Target, the Clu domain of human clustered mitochondria protein homolog: RAEDAYTSRLGYEEHIPGQTRDWNEELQTTRELPRKNLPERLLRERAIFKVHSDFTAAATRGAMAVIDGNVMAINPSEETKMQMFIWNNIFFSLGFDVRDHYKDFGGDVAAYVAPTNDLNGVRTYNAVDVEGLYTLGTVVVDYRGYRVTAQSIIPGILERDQEQSVIYGSIDFGKTVVSHPRYLELLERTSRPLKILRHQVLNDRDEEVELCSSVECKGIIGNDGRHYILDLLRTFPPDLNFL

Starting minibinder: RRHRLRIELSDDNDVDDIEETRRAVARYAARALRWYEATGATPNILRYVVFMYFLKHGLRFKSLEIS

Computed backbone of the complex, before any changes:
Amino acid sequence: RAEDAYTSRLGYEEHIPGQTRDWNEELQTTRELPRKNLPERLLRERAIFKVHSDFTAAATRGAMAVIDGNVMAINPSEETKMQMFIWNNIFFSLGFDVRDHYKDFGGDVAAYVAPTNDLNGVRTYNAVDVEGLYTLGTVVVDYRGYRVTAQSIIPGILERDQEQSVIYGSIDFGKTVVSHPRYLELLERTSRPLKILRHQVLNDRDEEVELCSSVECKGIIGNDGRHYILDLLRTFPPDLNFL
Amino acid sequence: RRHRLRIELSDDNDVDDIEETRRAVARYAARALRWYEATGATPNILRYVVFMYFLKHGLRFKSLEIS
């Protein structure tokens, strides 16, 4: 009984075995549909819209369950902004994370701005629609005064390597920065529409590293071979100084 | 049946107190492992939530093993 209550609060028991959707695979396979002619592009757009709508509905239900206290955080003793949740094969987080490390933004304002900027980045990169470049399924839900970020899950993180899976960008806010030739190639295809050209950034040791994105943008290859980008909160070009 | 989650933190993390950071990582790993066993989540999900912890904290690790 206690284990059943614990499991139910974590959301595991709400999934029907064999019917849990692989949101990431569905989202990415719709983007891989043919687009050689107008009929194909229309069918592809319909499929993308349908899977995204289904994901949004599930993410909204999950976000509400999280806020209502029906899904327990993996790390409940940590600050709310650091808490993480899993429900229905969707990853949820509340409030700020370490990606918004500037203290002059303030608590409540920064909590609402960073998730929206990340979602706008996802939409921007998806609109460019580069073949072979993938984003996370991403939904932002406002419910009962909380803002929840819901994301699809990259498969096979850390299965083959004992080190961090981030092979492009920075995980420590620019102190260490890595580049990757395939990510540069893919991101360069976004450079004209986004007005983000190849450029040099300096790491903590004043060494130049070539990127074609904001320094916060992270590249990860899933075990499905797909090249994912995430943390797109500074993609929007009103600040072109980093070019 | 019983799983182990071993994490070796990178020595070059830029933190004020590396030993406190090691203890915090160990506490999180124990919590995540308990959550994993109680929910029957997949190893992929466990790896993902550990990965997301390190991303949120801006931390690097030398090794991470689930056995």

All structures and effects on binding described here were computed rather than measured, and they may be mistaken.

## Design 1: K56M

K56M was predicted to be neutral relative to the template, meaning the best design so far, here the starting sequence. In binder helix 2, methionine kept the lysine's contacts with target M82 and M84 and also reached V98. A positive charge therefore appeared dispensable here. The substitution was not carried forward.

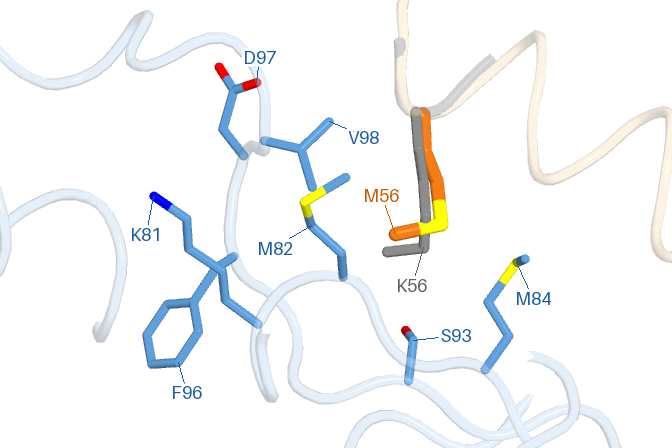
K56M near target M82, M84 and V98, with the old side chain in gray, the new one in orange and target residues in blue. Each close-up shows one of several predicted models, with close polar atoms joined by dashes; only those that persist from model to model count as bonds in the text.

## Design 2: V49A/K56M

With V49A/K56M, predicted affinity decreased, and the template was retained. Valine 49 in binder helix 2 had rested against target I74 and I86, whereas alanine reached only I74. Binder M56 made the same contacts as in design 1, plus a backbone hydrogen bond to target R99. Because K56M alone was neutral, the loss probably came from reduced hydrophobic packing at position 49.

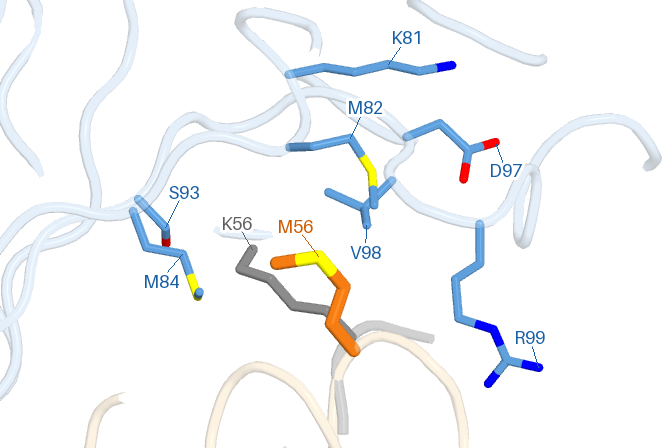
The K56M substitution with target M82, M84, V98 and R99.

## Design 3: K56V/H57W

K56V/H57W ranked far worse and was set aside. At the end of binder helix 2, K56 had contacted target M82 and M84, and H57 had lain against M82. The variant could not be placed reliably on the target, so its contacts offered no explanation, and neither substitution could be singled out.

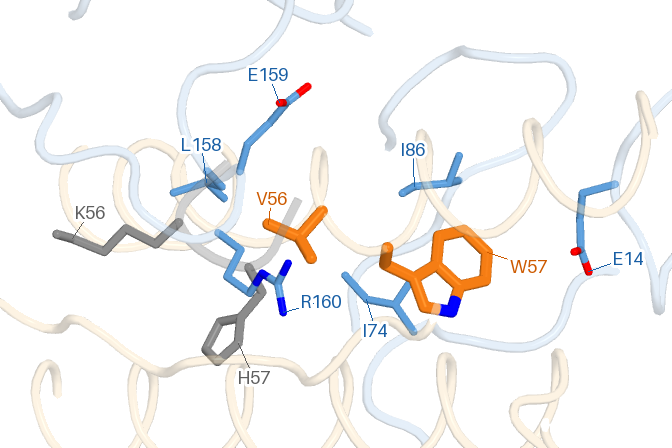
K56V/H57W, with the old binder overlaid on the new pose, near target I74, I86, L158 and E159.

## Design 4: L55K

L55K gave a slightly higher predicted affinity and became the template. The lysine, in binder helix 2, preserved the leucine's contacts with target I171 and K218 and added a salt bridge to target D231. Its aliphatic stem could plausibly stand in for leucine while its amino group paired with the acid.

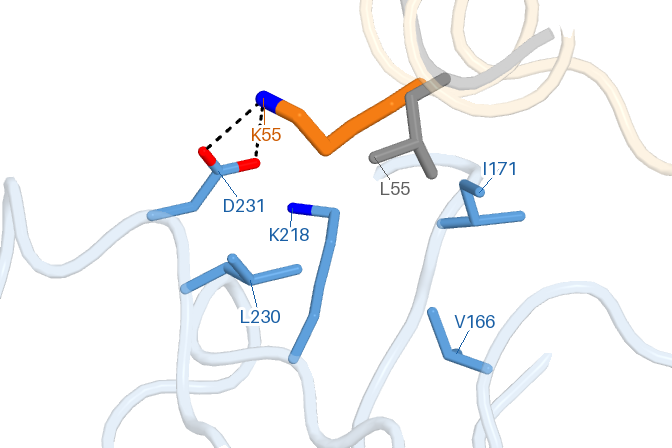
L55K among target I171, K218, L230 and D231.

## Design 5: F51L

F51L made the modelled interaction much weaker and was not kept. In binder helix 2, the phenylalanine had occupied a pocket formed by target I157, S165, V166, I220 and L230. Leucine retained only I157 and S165. Hydrophobic character alone seemed insufficient, as the smaller side chain fell short of the other nonpolar residues lining the pocket.

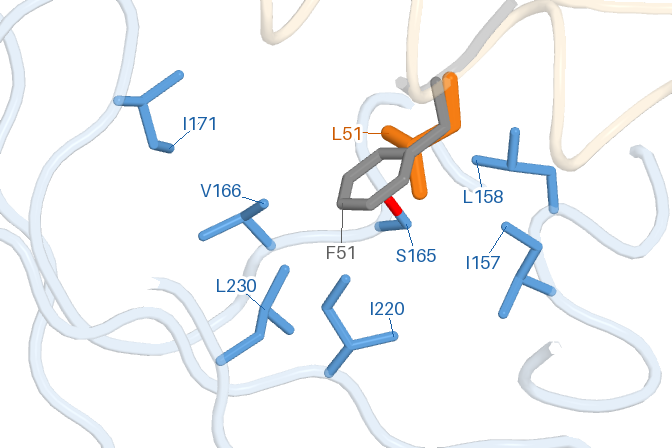
F51L with target I157, S165, V166, I220 and L230.

## Design 6: K56R

K56R left predicted affinity about the same, and the template stood. Binder K56 had contacted target M82 and V98 and hydrogen-bonded to the backbone of K81. Arginine lay against target M82 and M84 and bonded to the backbones of K81, M82 and F96. The added bonds brought no evident benefit, perhaps because they only replaced bonds to water.

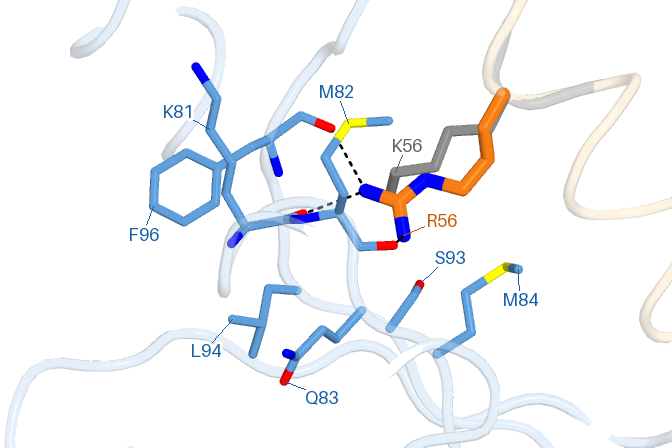
K56R beside target K81, M82, M84 and F96.

## Design 7: V49W/K55N

The pair V49W/K55N was predicted to be strongly deleterious and was dropped. Binder W49 kept the valine's contacts with target I74 and I86 and extended to F91. Binder N55 lost target I171 and exchanged the salt bridge to D231 for a hydrogen bond. Elsewhere, binder W35 lost target I74, and binder D14 lost its salt bridge to target K175. Crowding by tryptophan or the shorter, uncharged asparagine could each have contributed.

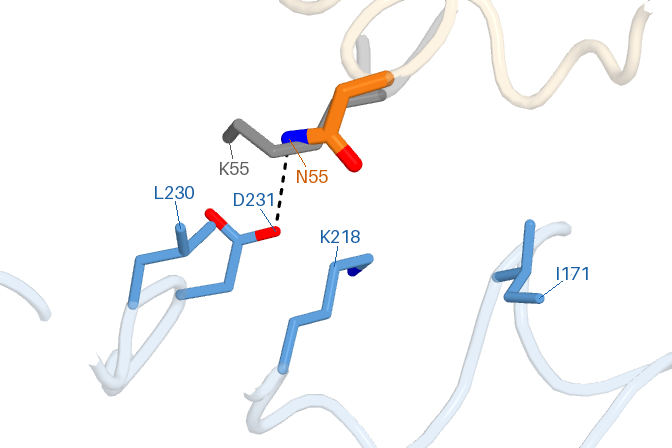
The K55N substitution with target I171, K218 and D231.

## Design 8: F51L/H57Y

For F51L/H57Y, predicted affinity was much lower, and neither change was adopted. Binder L51 kept only target I157 from the phenylalanine's pocket. Binder Y57 stayed against target M82, lost V98 and formed a hydrogen bond to E78. F51L alone had caused a large drop and could account for this one. The tyrosine did not rescue it, and its own effect remained unresolved.

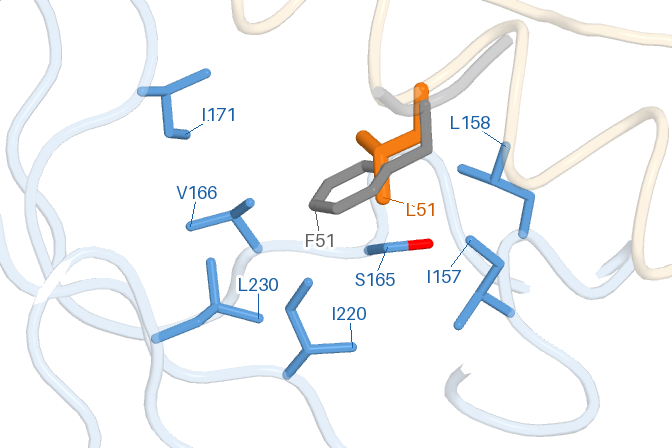
The F51L substitution amid target I157, V166, I220 and L230.

## Design 9: M52V

M52V ranked far worse than the template and was discarded. Methionine in binder helix 2 had contacted target F91, and valine touched both F91 and M84, so the local contacts did not explain the result. Binder D14 lost its salt bridge to target K175, and binder I45 lost target I153. A short, β-branched residue suits a helix less well than methionine and may have altered how this one sat.

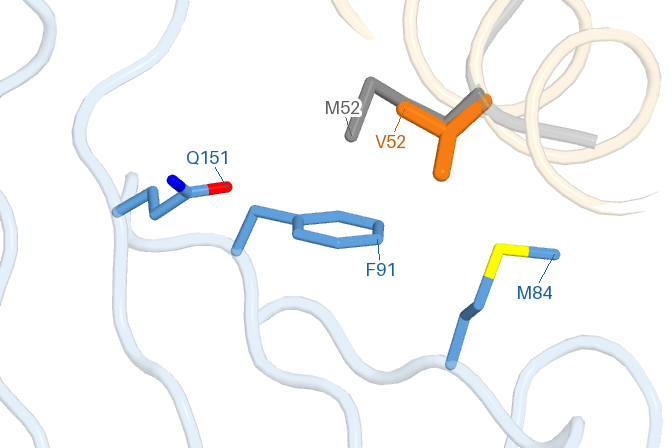
M52V next to target M84, F91 and Q151.

## Design 10: N44R

With N44R, predicted affinity increased slightly, and the substitution joined L55K in the template. Near the start of binder helix 2, asparagine had contacted target P155 and G156 and hydrogen-bonded to the G156 backbone. Arginine remained against G156 and formed a salt bridge with target E159. The charge pair presumably outweighed the lost interactions by a small margin.

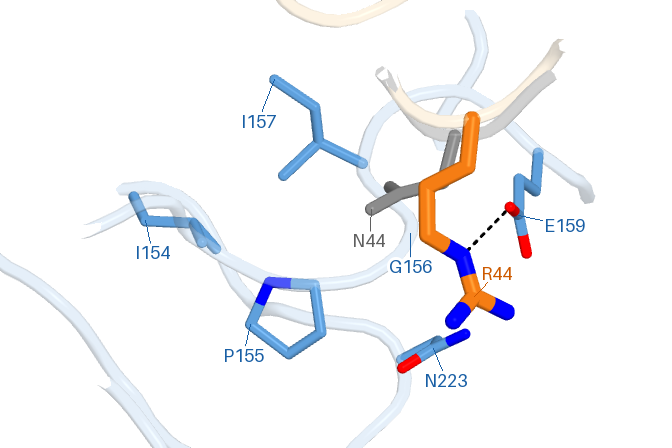
N44R with target P155, G156 and E159.

## Design 11: I45L

I45L had no appreciable effect on predicted affinity and was not carried forward. Isoleucine in binder helix 2 had bridged target I86 and I153, while leucine contacted only I86. The position appeared to tolerate a change of shape between hydrophobic side chains of equal size.

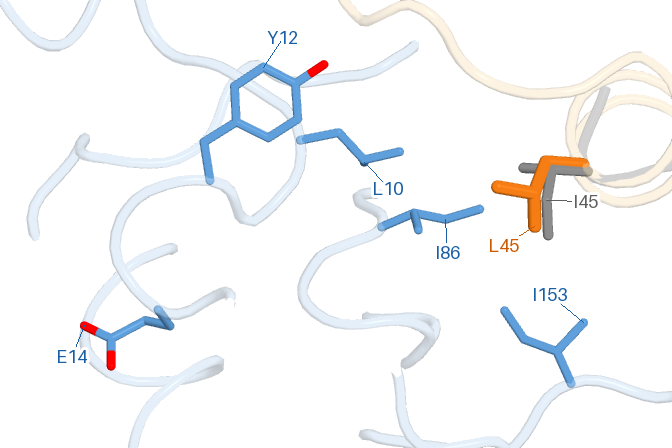
I45L near target Y12, I86 and I153.

## Design 12: W35F/R44L

W35F/R44L greatly weakened the modelled interaction, so the template was unchanged. In binder helix 1, phenylalanine kept the tryptophan's contacts with target M72, I74 and I86. Binder L44 lacked the salt bridge to target E159, instead touching target Y12 and N223 and making a main-chain hydrogen bond with G156. The binder also shifted as a whole. The effects of the smaller ring and the missing charge could not be separated.

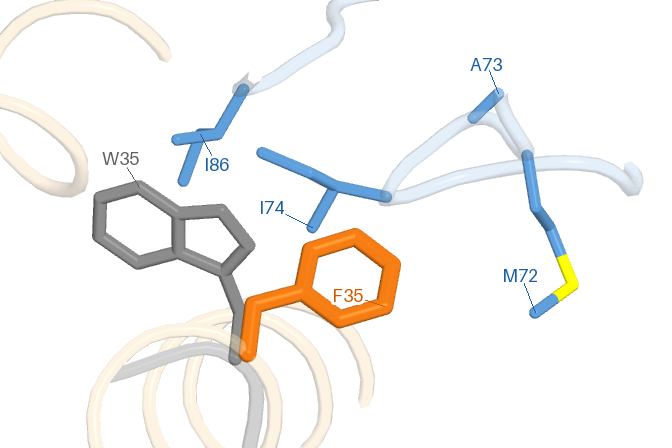
W35F, with the old binder superimposed on the new pose, beside target M72, I74 and I86.

## Design 13: M52I/G58E

M52I/G58E was predicted to be highly deleterious and was rejected. Binder M52 had rested on target F91, and G58, in the loop after helix 2, had only grazed target I171, D172 and F173. No dependable binding geometry emerged for the variant. A penalty for β-branching at position 52 would agree with M52V, but a glutamate near target D172 might also have been unfavorable.

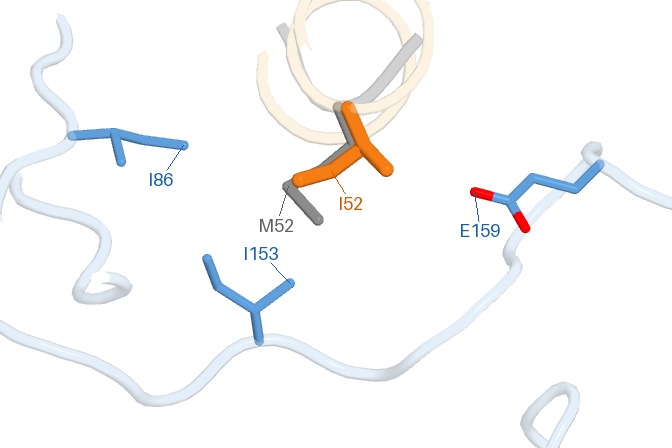
M52I, with the old binder overlaid on the new pose, and target I86, I153 and E159.

## Design 14: K56R

K56R, now on the template containing R44, ranked about the same, and lysine was retained. Arginine kept the contacts with target M82, M84 and D97 and the hydrogen bond to the G95 backbone, adding bonds to the backbones of K81 and M82. As in design 6, more hydrogen bonding at this site did not translate into a predicted gain.

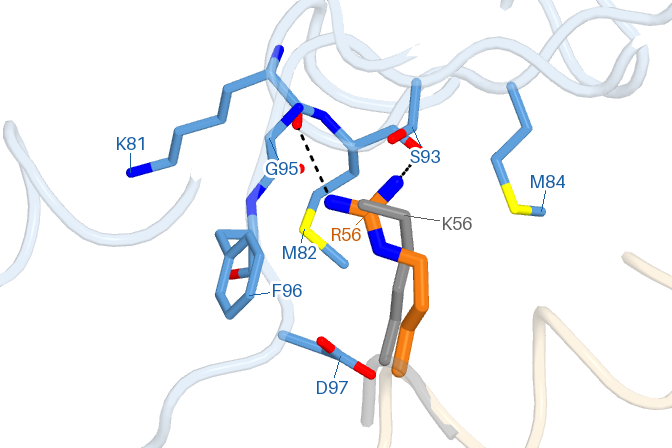
K56R among target K81, M82, M84, G95 and D97.

## Design 15: R60E

R60E lowered predicted affinity and was not adopted. In the binder loop after helix 2, arginine had contacted target I171, D172 and T176. Glutamate held only I171 and placed a negative charge close to D172. Repulsion and lost contact were the likely causes.

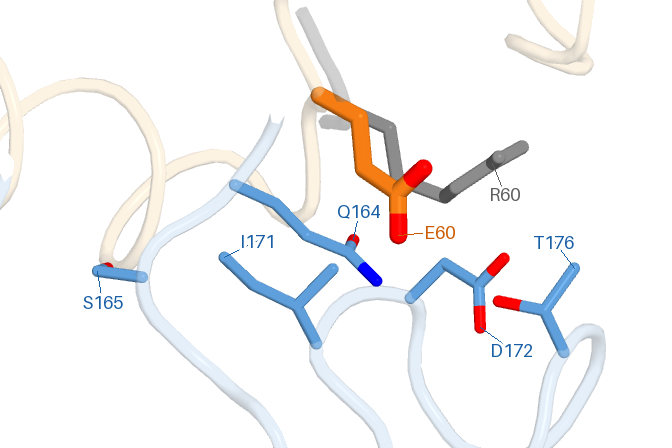
R60E with target I171, D172 and T176.

## Design 16: R31D/Y53W

R31D/Y53W was predicted to be beneficial and became the template. In binder helix 1, R31 had made only marginal contact with target I74. Aspartate settled against target N75 and P76 and hydrogen-bonded to both the backbone and side chain of S77. In binder helix 2, Y53 had just brushed target M84, whereas tryptophan lay against M84 and E78 and hydrogen-bonded to E78. A short hydrogen-bond acceptor and a broad ring with an NH donor both seemed suited to this part of the target, but neither was tested alone.

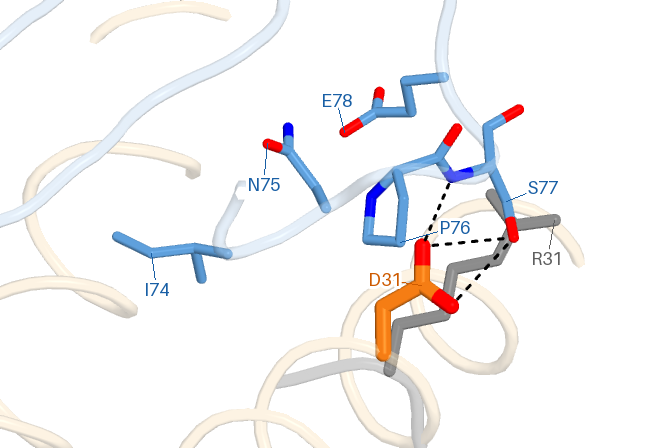
The R31D substitution beside target N75, P76 and S77.

## Design 17: G58F

With G58F, the modelled interaction became weaker, and glycine was kept. This binder loop residue had formed a backbone hydrogen bond to target R99. Phenylalanine lost that bond while gaining contacts with target H101, I171, D172 and F173. Glycine permits backbone angles that other residues disfavor, so the loop may have needed it, an inference also compatible with design 13.

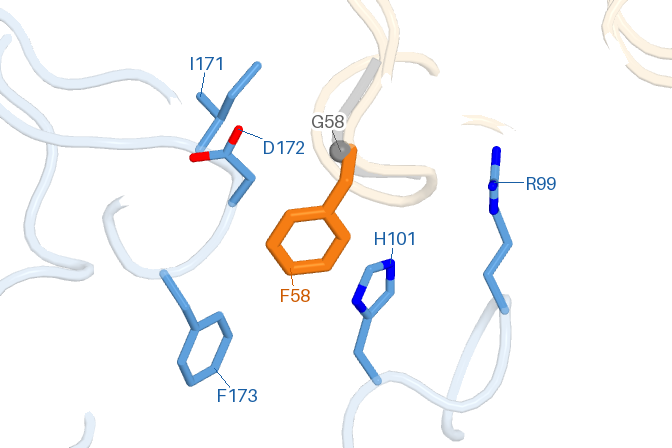
G58F near target R99, H101, I171, D172 and F173.

## Final sequence and interface preferences

Design 16 was the best overall. It carried R31D/N44R/Y53W/L55K, ranked far better than the starting minibinder and had a confidently predicted interface.

Final sequence: RRHRLRIELSDDNDVDDIEETRRAVARYAADALRWYEATGATPRILRYVVFMWFKKHGLRFKSLEIS

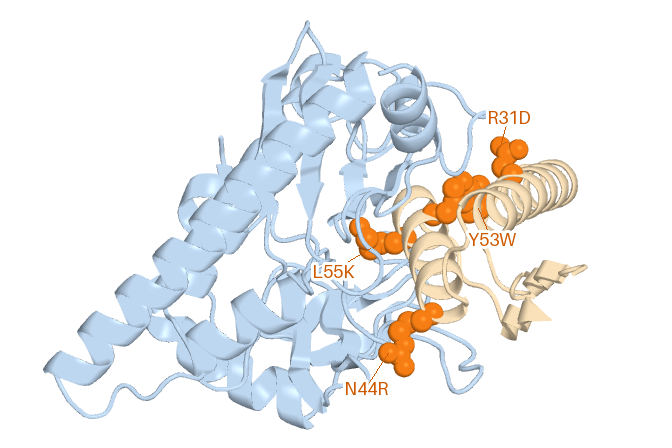
The whole final complex, with the target in pale blue, the binder in pale orange and side chains that differ from the start as orange spheres.

The predictions favored a hydrophobic core centered on binder helix 2. The clearest preferences were for phenylalanine at 51, reaching target V166, I220 and L230, methionine at 52 against target F91, and valine at 49 spanning target I74 and I86. Binder Y28, W35 and Y48 extended this surface, although none was varied alone.

Around the core, the predictions favored complementary polar groups. Binder K55 and R44, opposite target D231 and E159 respectively, each gave a slight gain, and arginine outranked glutamate at binder position 60 beside target D172. Binder D31 and W53, facing target S77 and E78, were favored as a pair. Binder position 45 accepted isoleucine or leucine, and position 56 accepted the long side chains of lysine, methionine and arginine.

The changes to avoid, according to these predictions, were smaller side chains at binder positions 49 and 51, β-branching at 52, a bulky replacement for G58 and an acidic residue facing target D172.